# Mutational analysis of a nanobody modelled against a DUF4936 protein

The starting nanobody covered a largely acidic helix with an exposed tryptophan, together with neighbouring strands and a loop, on a DUF4936 domain-containing protein from Pseudomonadota. All structures and outcomes reported here were computed, and none was measured.

Target sequence: MPCSYYIYYRVAPDKVEDCGPKIRELLAAVEKKTGITGRLLRKRGEPLLWMEVYEHVRDEAQFEWEVADIADQLKVKECLEADTTRHVECFETNA

Starting nanobody: QVQLQESGGGLVQAGGSLRLSCAASGTIFRIDGLGWYRQAPGKERELVAGIISRGSTYYADSVKGRFTISRDNAKNTVYLQMNSLKPEDTAVYYCAVPLPTGRYSTDWSIYWGQGTQVTVSS

Residues were numbered sequentially along each chain, without an antibody numbering scheme. Mutations always refer to the binder. Each mutant was built from and compared with the parent sequence, meaning the best design up to that point.

## 1. I110Y

I110, in CDR3, lay against target W65 and A68. The predicted effect of I110Y was a wash, and it was not kept. The tyrosine rested on target D72 instead, and the pose shifted. Binder Y37 traded its hydrogen bond to the target W65 backbone for one to D69, while binder A96 left W65. Gains and losses may have cancelled.

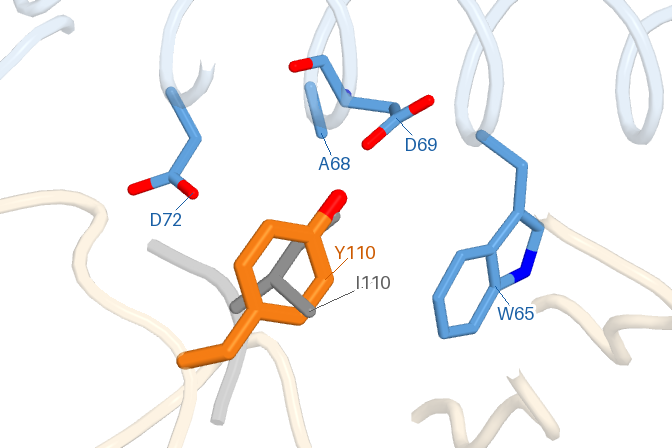
I110Y near target W65, A68, D69 and D72, with the old side chain gray, the new one orange and target residues blue. Here and below, any dashes link polar atoms that lie close in one sampled model; only those that persist from model to model count as bonds in the text.

## 2. Y58L

Y58, in CDR2, packed against target A61 and Q62. Under Y58L, predicted binding was worse, and the mutant was dropped. No reliable pose emerged, so its contacts could not be assessed. Leucine may have been a poor substitute for a broad, flat ring against the helix.

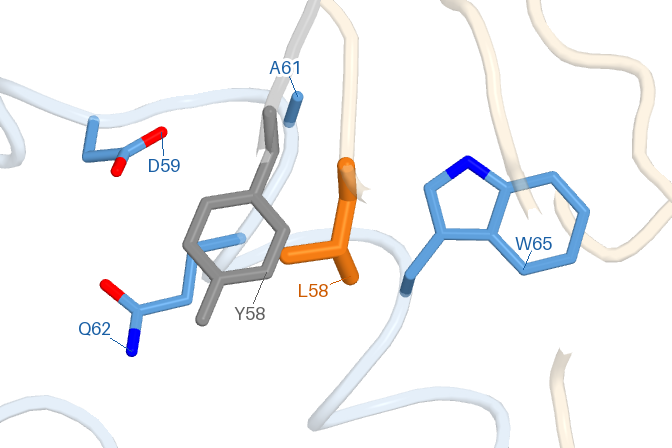
Y58L with target D59, A61, Q62 and W65.

## 3. L34R

L34, in CDR1, only grazed target W65. The L34R variant looked like a far better binder in the model and became the parent sequence. Arginine also made little contact with W65. Elsewhere, binder Y58 gained a hydrogen bond to target E66, Y37 switched its bond to target D69, and R45 lost its salt bridge to D69. Added positive charge could suit this acidic surface, but no direct contact explained so large a gain.

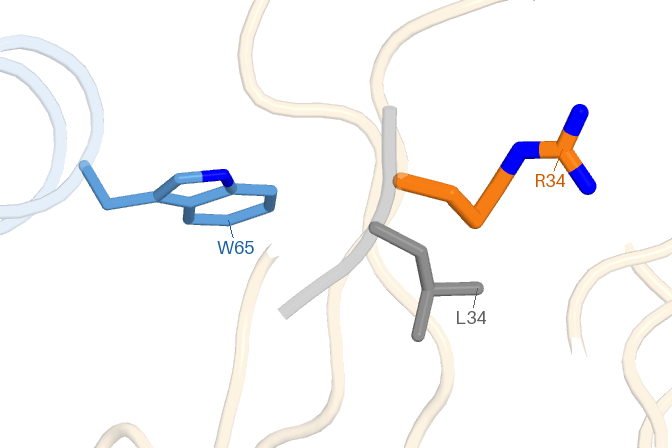
L34R beside target W65.

## 4. G35D and I110W

G35, in CDR1, was at the edge of contact with target W65, and I110 now lay on target A68 and D72. A severe impairment was predicted for the pair, which was discarded. The mutant gave no dependable pose. Aspartate may have crowded W65 and added charge near an acidic helix, or tryptophan may have been too bulky; the effects could not be separated.

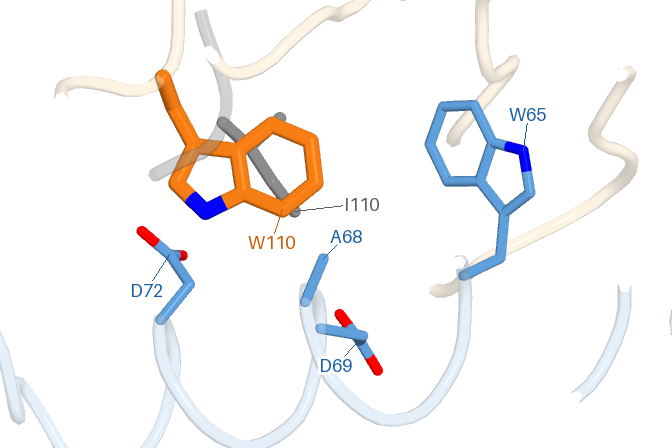
I110W, laid onto the earlier design's pose, with target W65, A68, D69 and D72.

## 5. P98L

P98, in CDR3, sat against target W65. With P98L, binding was predicted to be better, and the mutation was carried forward. Leucine kept that contact. Binder A96 returned to W65, L47 to target E66, and Y37 to the W65 backbone, while the bonds to D69 and E66 gained in mutant 3 disappeared. A larger, more flexible aliphatic side chain probably fitted the indole ring better.

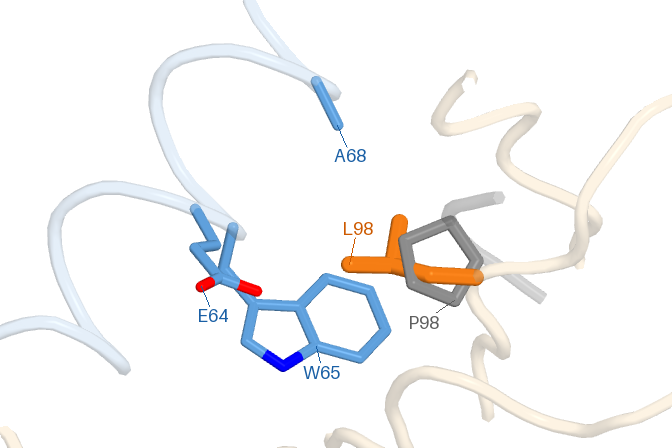
P98L with target E64, W65 and A68.

## 6. T57L and V97A

T57, in CDR2, brushed target D59 and A61, and V97, in CDR3, brushed target W65. The variant was modelled as neither a better nor a worse binder than the parent sequence, which was retained. Both new side chains stayed as peripheral as the old ones, consistent with the lack of effect.

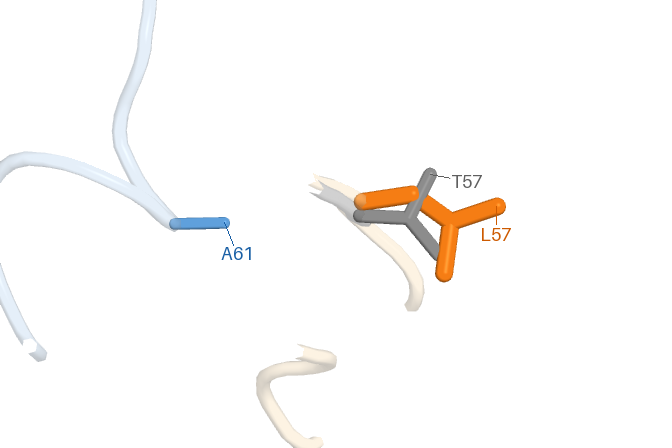
T57L beside target A61.

## 7. T101W and D107M

T101 and D107, both in CDR3, contacted T85 in a target loop. The predictions indicated an impairment, so neither mutation was kept. W101 reached target K77, L80 and T85, and M107 touched T85 and R86, but binder W108 lost its contact with target V67. Extra bulk at the rim may have unseated W108, or removing an acid near R86 may have been costly. Neither mutation was tested alone.

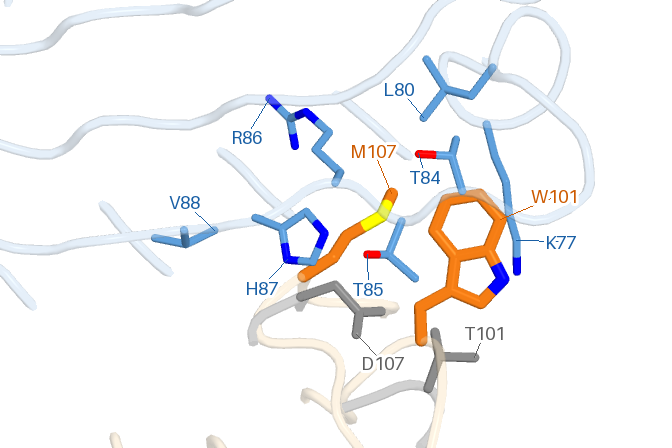
T101W and D107M among target K77, L80, T85, R86 and V88.

## 8. I52Y

I52, in CDR2, nestled against target E60, A61 and E64. Under I52Y, computed binding was far worse, and the parent sequence stood. Tyrosine formed a hydrogen bond to E64 but no longer touched E60. Binder R54 lost its salt bridge to E60, Y58 left A61, and L47 left target E66. The ring was probably too large for this site, disturbing more than its new bond repaid.

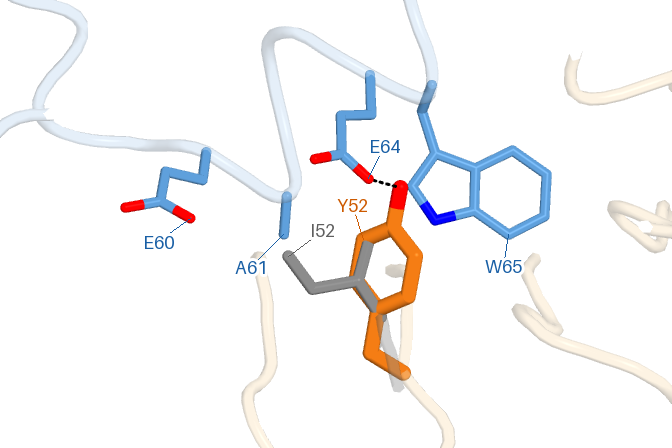
I52Y with target E60, A61, E64 and W65.

## 9. P100L

P100, in CDR3, had no persistent contact with the target. The P100L variant looked like a weaker binder in the model and was set aside. Leucine made no lasting contact either. Binder L98 reached target E64 and T106 formed a backbone hydrogen bond with target V88, but T101 left target T85, and binder D32 came close to the like-charged E64. Proline may have held the loop in a favorable shape.

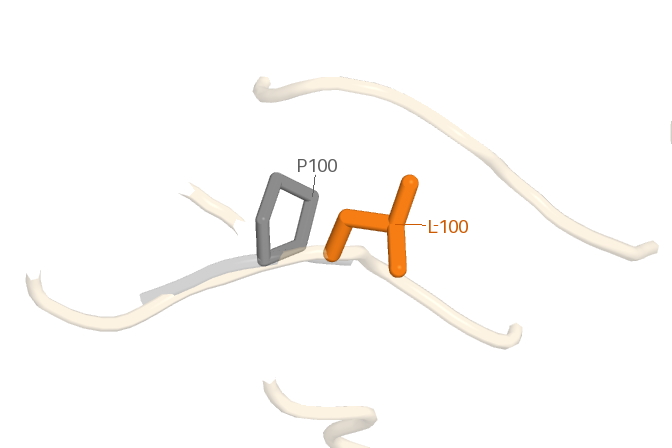
P100L, with no target residue close enough to be drawn.

## 10. T57I

T57 still only skimmed target D59 and A61. An improvement was predicted for T57I, and it entered the parent sequence. Isoleucine itself scarcely met A61, but binder S56 gained a hydrogen bond to the A61 backbone, and D107 reached target R86. The benefit was probably indirect. Isoleucine adds hydrophobic bulk while keeping threonine's β-branching, which the leucine in mutant 6 lacked, although V97A complicated that comparison.

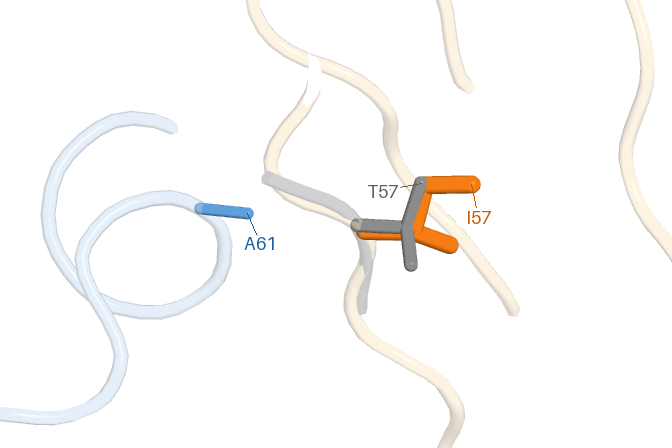
T57I beside target A61.

## 11. R54P

R54, in CDR2, formed salt bridges with target E60 and E64 and a hydrogen bond to target Y5. Under R54P, predicted binding was essentially unaffected, and arginine was retained. Proline made no sustained contact, and binder S56 and T106 lost their hydrogen bonds to the target. However, binder D107 gained a salt bridge and a backbone hydrogen bond with target R86. These may have compensated, or the arginine's bridges may have contributed little.

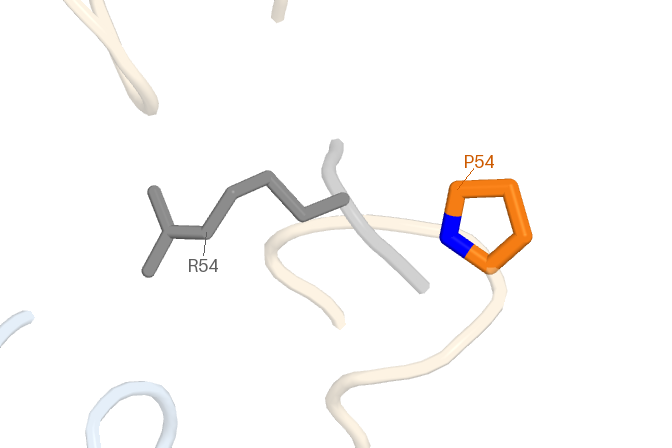
R54P, with the old binder laid onto the new pose and no target residue near enough to be drawn.

## 12. S56A

S56, in CDR2, was hydrogen-bonded to the backbone of target A61. The S56A variant was predicted to bind about as well as the parent sequence and was not adopted. Alanine lost the bond and made only marginal contact with A61. The bond therefore seemed dispensable, and an unlikely sole explanation for the gain from T57I.

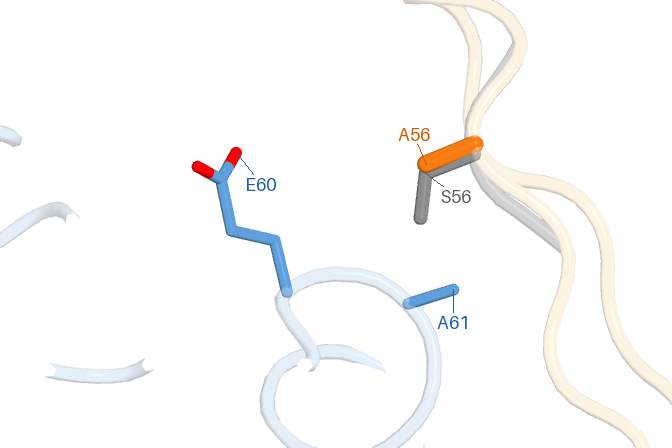
S56A with target E60 and A61.

## 13. A96F and L98I

A96 and L98, in CDR3, both lay against target W65. The pair was predicted to cause a large impairment and was rejected. Both new residues still touched W65, but the hydrogen bonds from binder Y37 and the I51 backbone to W65 were lost, as was L47's contact with target E66. Phenylalanine plausibly overfilled the space around the tryptophan, though the altered branching at position 98 could also have contributed.

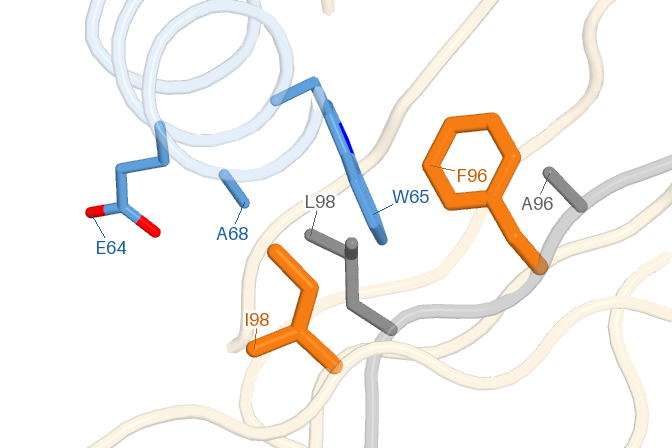
A96F and L98I with target E64, W65 and A68.

## 14. Y58F

Y58 now rested on target D59, A61 and Q62. Under Y58F, modelled binding was about the same, and tyrosine stayed. Phenylalanine preserved these contacts. Together with the result for Y58L, this suggested that the aromatic ring mattered and the hydroxyl did not.

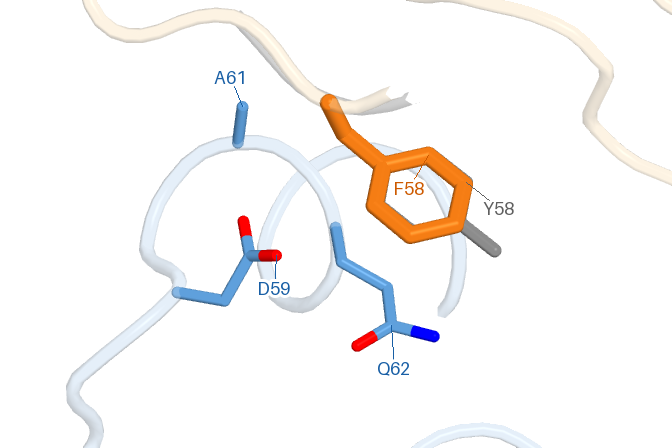
Y58F with target D59, A61 and Q62.

## 15. G35H

G35 remained just within reach of target W65. The G35H variant looked like a far worse binder in the model and was not kept. Histidine packed directly on W65, and binder L98 and I110 gained contact with target A68. As in mutant 13, however, Y37 and I51 lost their hydrogen bonds to W65, and L47 left target E66. Glycine probably left room that the tryptophan needed, which would also fit the loss in mutant 4.

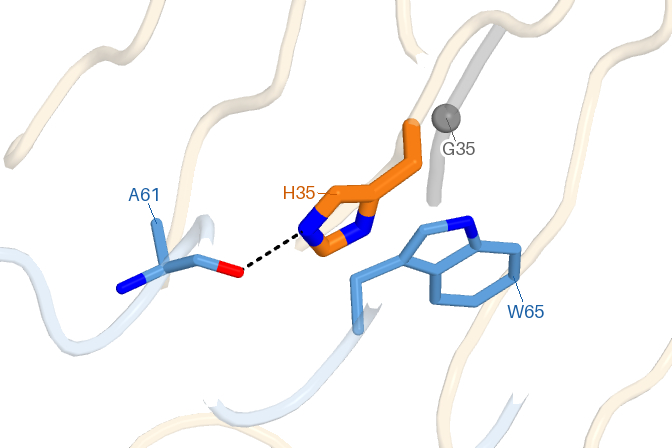
G35H with target A61 and W65.

## 16. R34M and S109N

R34 made only glancing contact with target W65, and S109, in CDR3, was hydrogen-bonded to target K77. An improvement was predicted, and both mutations were kept. Methionine remained peripheral, asparagine maintained the bond to K77, and binder D107 left target R86. These contacts did not explain the gain, and neither mutation could be credited alone. Positive charge at position 34 appeared unnecessary; a long, unbranched side chain may have been the useful feature shared by arginine and methionine.

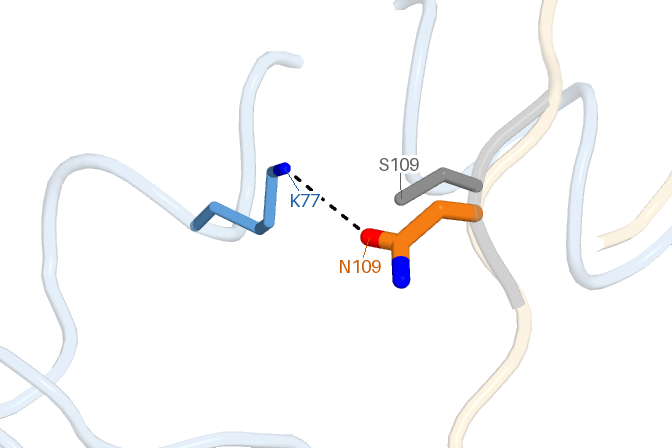
S109N beside target K77.

## The best design and what the target favors

Mutant 16 was the best design overall, carrying L34M, T57I, P98L and S109N relative to the start. It was predicted to bind far better than the starting nanobody, and its interface was modelled with confidence.

Final nanobody: QVQLQESGGGLVQAGGSLRLSCAASGTIFRIDGMGWYRQAPGKERELVAGIISRGSIYYADSVKGRFTISRDNAKNTVYLQMNSLKPEDTAVYYCAVLLPTGRYSTDWNIYWGQGTQVTVSS

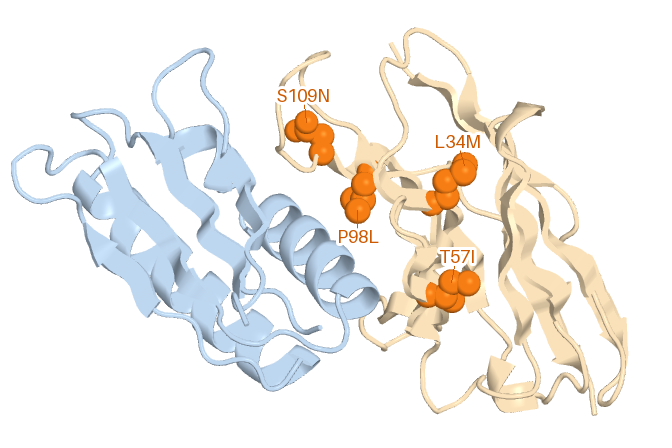
The final complex, with the target pale blue, the binder pale orange and the side chains that differ from the start as orange spheres.

The modelled interface centered on target W65, surrounded by binder Y37, L47, A96, L98 and I110 and hydrogen-bonded to the I51 backbone. Binder W108 bridged the target's helix and strands, while R45 paired with target D69. Of these, Y37, R45, L47, I51 and W108 were never mutated, so their importance was inferred from contacts alone.

The predictions favored leucine at binder position 98 against W65, with small residues at 35 and 96 leaving it room. Along the target helix from E60 to E64, they favored a compact aliphatic residue at 52 and an aromatic ring at 58. Away from close contact, they favored methionine or arginine at 34, isoleucine at 57 and proline at 100. The polar contacts of binder R54 and S56 appeared expendable. The predictions weighed against added bulk at 35 or 52, and against the bulkier combinations tried at 96 with 98 and at 101 with 107, where new contacts came at the expense of existing ones.